Mutating a minibinder against an Acinetobacter WYL domain-containing protein

Target, the WYL domain-containing protein from Acinetobacter: MNLRIGLVRKKKEIVLSVQHQAAEHFEQRQLFSEQKIMKKNDDGSLIISSRIAHQDQIKSLIRFWIPHVKVISPIELQQSVESDLKSYLEI

Starting binder: SNEEREELFFGLMGLAAEVFLQLRANVDASIEDVLNSPEIRSHLEQLESSGKLDKIIEELRKAAKEYQEKLRNGEATMKESLDIMFKFVDSVMQ

Predicted structure:
């Protein structure tokens, strides 16, 4: 039991796009772990990075923000999110 | 430690997000059924080492009921959803 607390400590970087409709929320608060705003585009959208240890926690947060947030990298994470959406749509 | 607090903070954010997603998918879902779903149980297992599971579940139930009400009333804006989410996190971490 006590040995499981440290099993998922290796962090990975993800990169997200944030549509302008949600951008202010990301600018006002840290919504993702170790969030950095990498770029603010002319249309008001953001490119942000986050470092994560727990993929299922981050997928829940990404899905919560759909359609305003998409995963730019790693592509496998975006594909996983898209798979969840396809299951909902019965495709 | 600060790392443990940050890990708890964002784990609670993910947990609340999953509850809210299930309520968006079925606003009339029983809160207890949502809290017992496999997805929520998985999130809770990751938070077990915090020593705060009883408090987490207590506060999560409150947040879920509040969010469900906002959804039913058409009031679950991004701002309202985040406010409920951060209130939940703050209540657990005090």
């Amino acid at each position: 039991m006590n040995l499981r607390i440290g099993l998922v400590r290796k962090k990975k970087e993800i990169v997200l796009s944030v549509q302008h409709q949600a951008a202010e929320h990301f600018e006002q608060r840290q919504l993702f772990s170790e969030q950095k705003i990498m770029k603010k585009n002319d249309d008001g959208s953001l490119i942000i990075s986050s470092r994560i240890a727990h993929q299922d926690q981050i997928k829940s947060l990404i899905r919560f923000w759909i359609p305003h947030v998409k995963v730019i990298s790693p592509i496998e994470l975006q594909q996983s999110v898209e798979s969840d959406l396809k299951s909902y749509l019965e495709i | 430690s600060n790392e443990e607090r940050e890990e708890l903070f964002f784990g609670l954010m993910g947990l609340a997000a999953e509850v809210f997603l299930q309520l968006r998918a079925n606003v009339d879902a029983s809160i207890e059924d949502v809290l017992n779903s496999p997805e929520i149980r998985s999130h809770l297992e990751q938070l077990e080492s915090s020593g705060k599971l009883d408090k987490i579940i207590e506060e999560l139930r409150k947040a879920a009921k509040e969010y469900q009400e906002k959804l039913r009333n058409g009031e679950a804006t991004m701002k309202e959803s985040l406010d409920i989410m951060f209130k939940f996190v703050d209540s657990v971490m005090q």

All structures and outcomes here are model predictions, not experimental measurements.

The first candidate carries the binder mutations G14Q+A17F+M85F. G14 only grazes target Q57, S60 and L61, A17 rests against target S60, L61 and F64, and M85 also meets F64. The model expects binding to fall sharply. It cannot place the binder with confidence, so the new contacts are unknown, but three larger side chains may overcrowd the interface. The starting design remains the current lead.

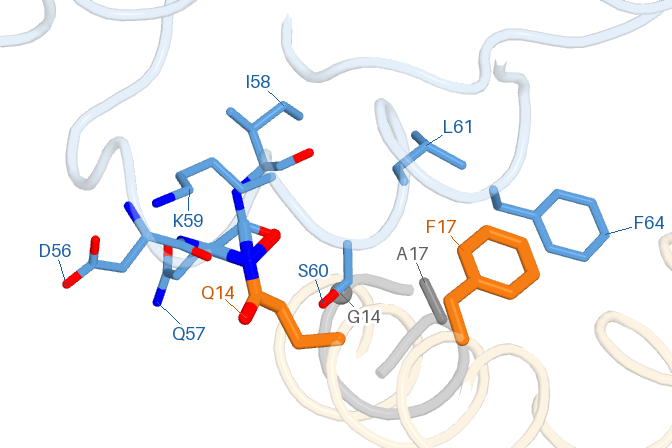
A17F and G14Q near target Q57, S60, L61 and F64, with old side chains gray, new ones orange and target residues blue. In every panel, a dashed line is a polar contact in that particular model; the text goes by what most predictions agree on, which may be fewer bonds.

Next comes D28N+I40T+S42R. Neither D28 nor I40 holds a target contact, while S42 brushes target D56. Modelled in complex, this variant is seemingly a stronger binder and becomes the current lead. R42 forms a salt bridge with D56, although binder Q46 loses its hydrogen bond to target H54. The new charge pair is a plausible cause, but it is not tested alone.

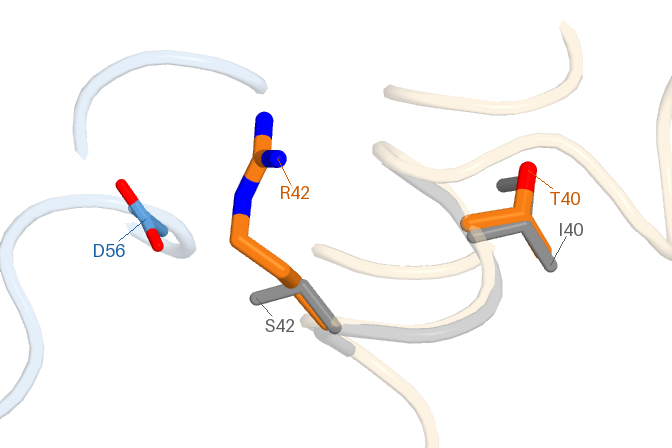
S42R and I40T, with target D56.

In F10T+L21Y+K79Y, F10 starts against the target loop Q30 to S33, L21 against target S60, R63 and F64, and K79 at the edge of target H25. The predicted outcome is a decline in binding. T10 hydrogen-bonds to the target's S33 backbone but leaves Q30, L31 and F32, and Y21 keeps only R63. Y79 packs against H25 and hydrogen-bonds to target E24, while binder F20 and R24 lose interactions with F64. The new polar contacts probably cannot repay so much lost packing.

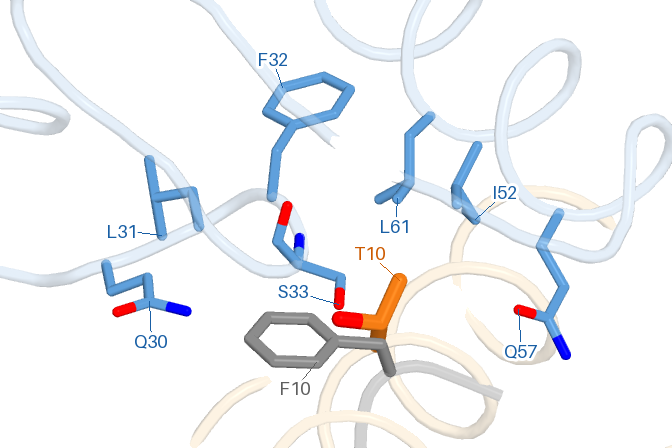
F10T beside target Q30, L31, F32, S33 and I52.

G14A adds a methyl group where glycine scarcely reaches target Q57, S60 and L61. On this prediction, binding is stronger, and the mutation joins the current lead. A14 nestles against Q57 and L61. It likely fills a small gap, and alanine also suits a helix better than glycine does.

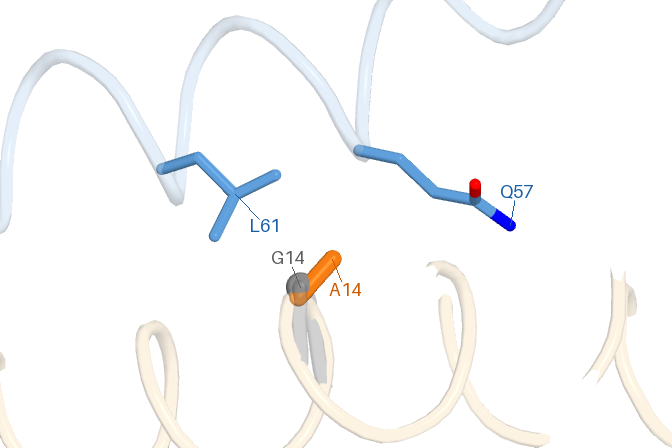
G14A with target Q57 and L61.

S81G removes a small side chain that lies against target F64. The modelled complex forms less readily. G81 hardly reaches the aromatic ring, so the cost may come from lost contact, a more flexible helix, or both.

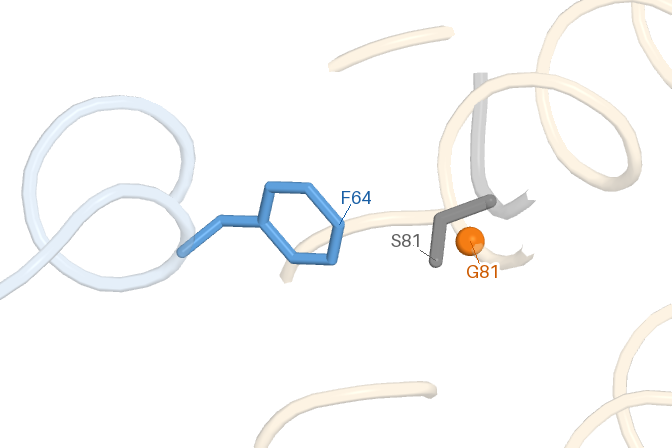
S81G with target F64.

I57E changes a binder residue with no lasting target contact. It leaves the binder about as sticky in the model, and the current lead stands. E57 makes no steady contact either, which fits a position outside the interface.

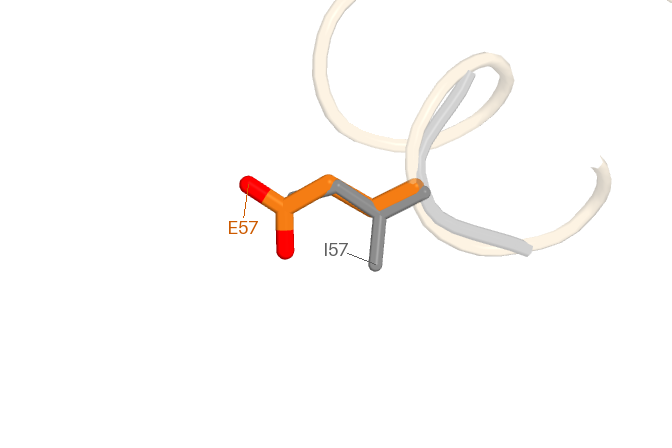
I57E, with no target residue close enough to draw.

F10Y+E18A+F86L alters three contacts: F10 with the target's Q30 to S33 loop, F86 with target R29 and L31, and E18, which hydrogen-bonds to target S60 and forms a salt bridge with R63. The model expects binding to hold, so nothing is carried forward. Y10 retains the loop contacts and adds a hydrogen bond to Q30. A18 gives up both polar interactions and L86 loses L31, but binder E39 now pairs with R63 and binder M13 reaches L31. Gains and losses may cancel.

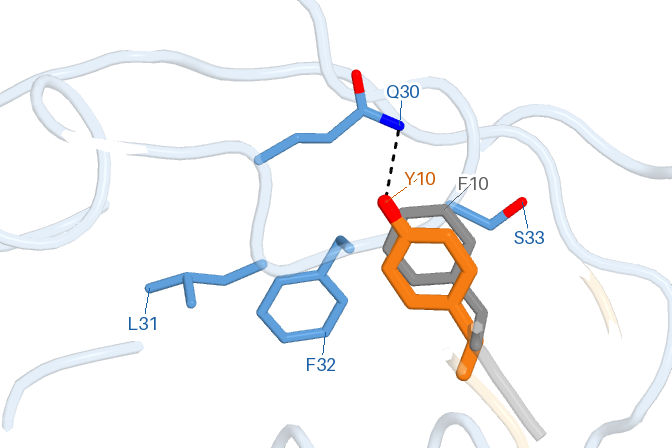
F10Y beside target Q30, L31, F32 and S33.

The next candidate is F10L+M13K+L21M+M78F. On the target, F10 covers the loop, M13 skims L61, L21 meets S60, R63 and F64, and M78 contacts A22, H25, W65 and H68. The modelled variant appears to be a far weaker binder. L10 keeps only S33, M21 loses S60 and F78 loses A22, while K13 hydrogen-bonds to the Q30 backbone. Uncovering the loop and placing a charge near a hydrophobic patch could both contribute.

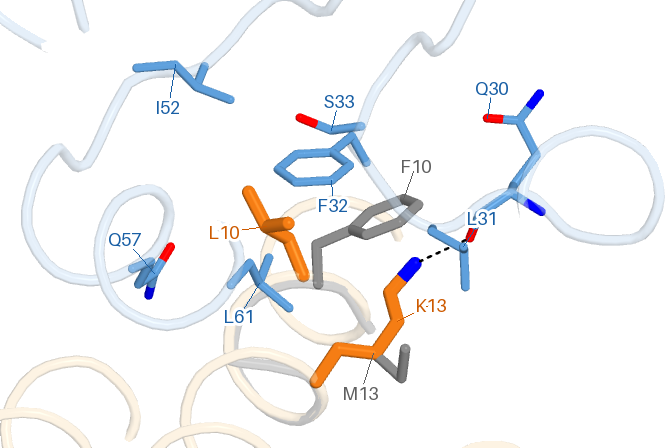
F10L and M13K near target Q30 to S33 and L61.

With E6R+L21K+F86Y, the mutations fall on E6, which sits near the like charge of target E34, on L21, against target S60, R63 and F64, and on F86, against target R29 and L31. The predicted result is a steep decline, and no reliable complex emerges. Lysine at 21 would put a positive charge beside R63, perhaps outweighing any relief at position 6, but there are no contacts to confirm this.

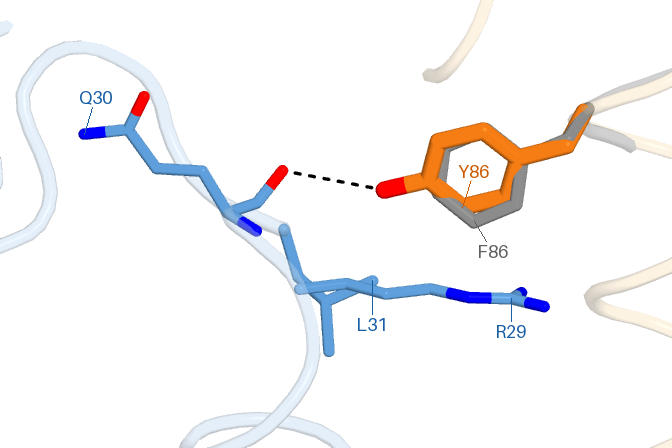
F86Y with target R29, Q30 and L31.

F10Q+L21A+E45K+S49A replaces F10 on the target loop and L21 by target S60, R63 and F64, along with two residues that have no steady contact. On this prediction, binding weakens. Q10 retains just S33, hydrogen-bonding to its backbone, and A21 only grazes R63. K45 and A49 stay clear of the target, so lost hydrophobic packing at 10 and 21 is the likeliest explanation.

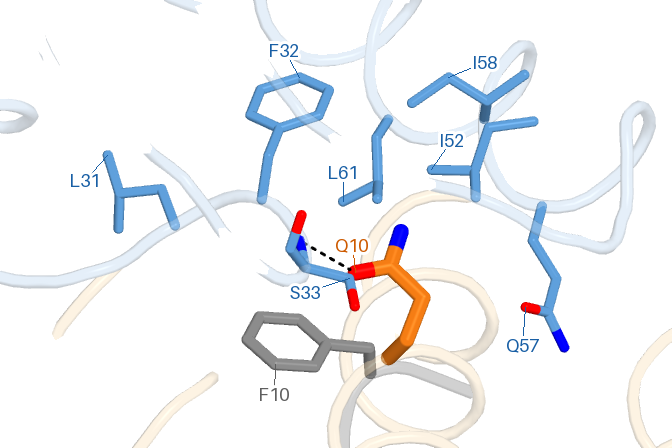
F10Q near target L31, F32 and S33.

R61L swaps a charged binder residue that does not steadily touch the target for a hydrophobic one. The computed complex forms about as readily, and the current lead is kept. The new leucine also stays out of contact, which probably explains the indifference.

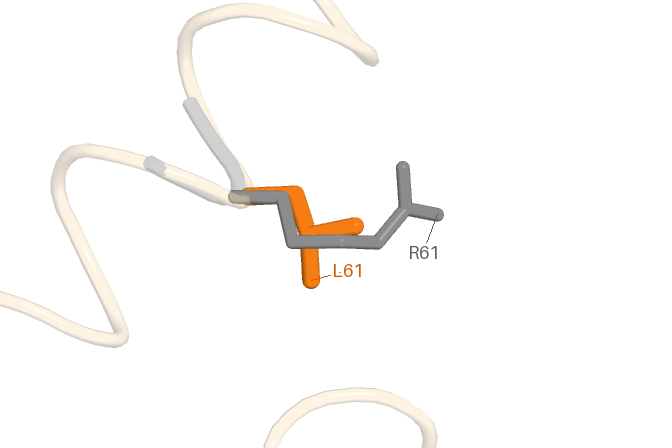
R61L, with no target residue within drawing range.

Q46A shortens a side chain that hydrogen-bonds to target Q57. The binder's predicted grip is about the same, and the mutation is not adopted. A46 hardly reaches Q57, and binder H43 loses contact with target D56. These interactions seem to add little, perhaps because water can satisfy the same polar groups.

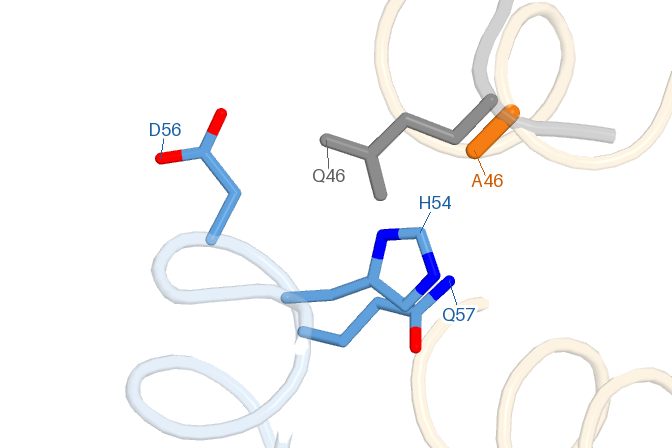
Q46A with target H54, D56 and Q57.

In A14L+E18D+L82F, A14 begins against target Q57 and L61, E18 bonded to target S60 and R63, and L82 against target H25, L31 and W65. The model expects binding to drop a long way. L14 additionally reaches target I58, the shorter D18 loses both bonds, and F82 loses H25. Binder R42 and H43 also let go of target D56. Since E18 was removed earlier in a candidate that held level, the added bulk at 14 or 82 is a reasonable suspect.

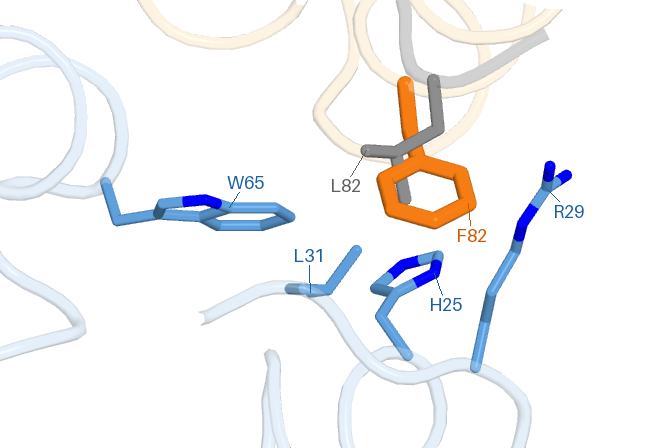
L82F among target H25, R29, L31 and W65.

L21F puts a ring where leucine meets target S60, R63 and F64. Modelled in complex, it seems no different as a binder, and the current lead stays. F21 keeps R63 and trades the other two for target L85 and Y88. One hydrophobic contact appears to substitute for another.

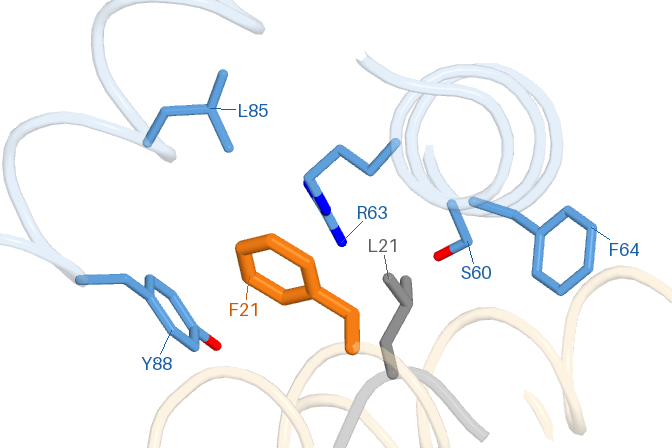
L21F with target S60, R63, F64, L85 and Y88.

F10W+Q46L+R61L+K79L changes F10 on the target loop, Q46 with its hydrogen bond to target Q57, the noncontacting R61, and K79 at the fringe of target H25. The predicted outcome is an improvement, and this becomes the current lead. W10 spans Q30 to S33, L46 lies against target H54 and Q57, and L79 packs against H25, which binder L82 releases. R61L made no difference alone, so broader nonpolar contact at the other three positions probably helps, though their shares cannot be separated.

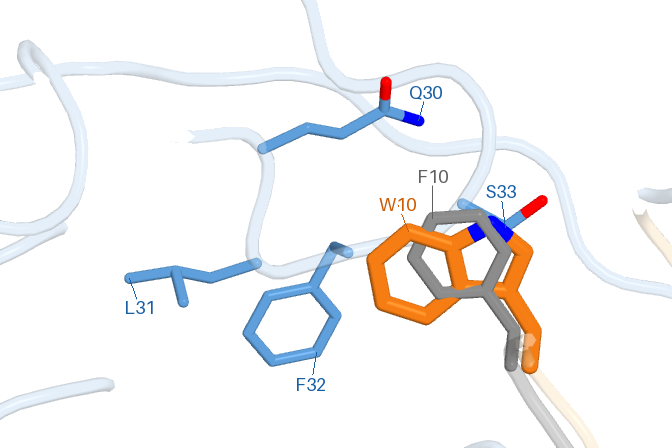
F10W beside target Q30, L31, F32 and S33.

G11A adds a methyl group to a glycine that brushes target Q57. On this prediction, binding is weaker. A11 gains no real contact, while binder A14 loses target L61, and binder R42 and H43 lose interactions with target D56. The methyl may nudge the binder out of position.

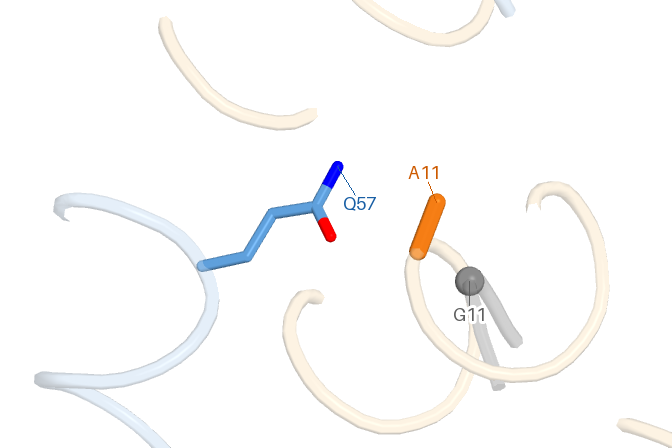
G11A with target Q57.

A17V enlarges an alanine seated against target L61 and F64. The modelled complex forms much less readily. V17 also touches target S60, but binder A14 loses L61 and binder F20 loses F64. The branched side chain likely wedges the surfaces apart, and valine is also less comfortable in a helix.

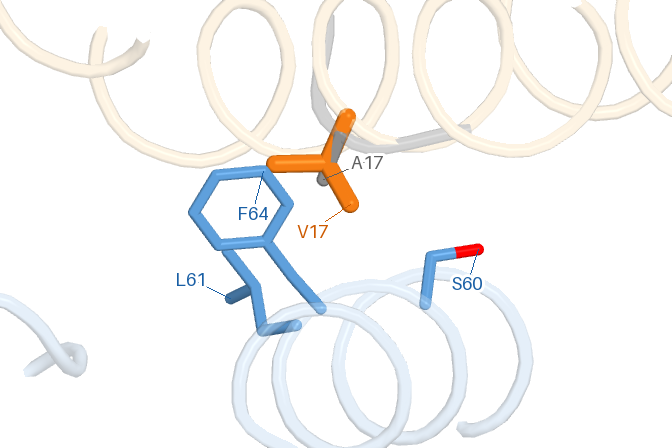
A17V with target S60, L61 and F64.

The best design overall carries F10W+G14A+D28N+I40T+S42R+Q46L+R61L+K79L and is predicted to bind far better than the start, with a confidently modelled interface.

Final binder: SNEEREELFWGLMALAAEVFLQLRANVNASIEDVLNSPETRRHLELLESSGKLDKIIEELLKAAKEYQEKLRNGEATMLESLDIMFKFVDSVMQ

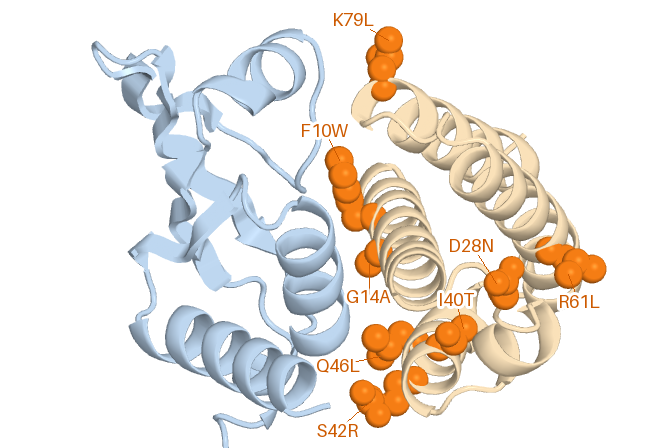
The final complex, with the target pale blue, the binder pale orange and side chains that differ from the start as orange spheres.

For this target, the predictions favor a close hydrophobic fit around its L61, F64 and W65. Binder positions 14 and 17 suit alanine, position 11 prefers glycine to alanine, and position 81 prefers serine to glycine. Binder F20, R24 and M85 surround F64, with leucine or phenylalanine acceptable at 21, while M78 and L82 cover W65. The target loop from R29 to S33 appears to want an aromatic ring at binder position 10, supported by F86.

Around that core, the best model places binder R42 against target D56, E18 against target S60 and R63, H43 against target D56, Q57 and S60, and leucines at 46 and 79 against the target's histidines H54 and H25. The predictions argue against anything larger than alanine at 17 and, less firmly because the evidence comes from combined mutations, against bulk at 14, nonaromatic residues at 10, and small or charged residues at 21.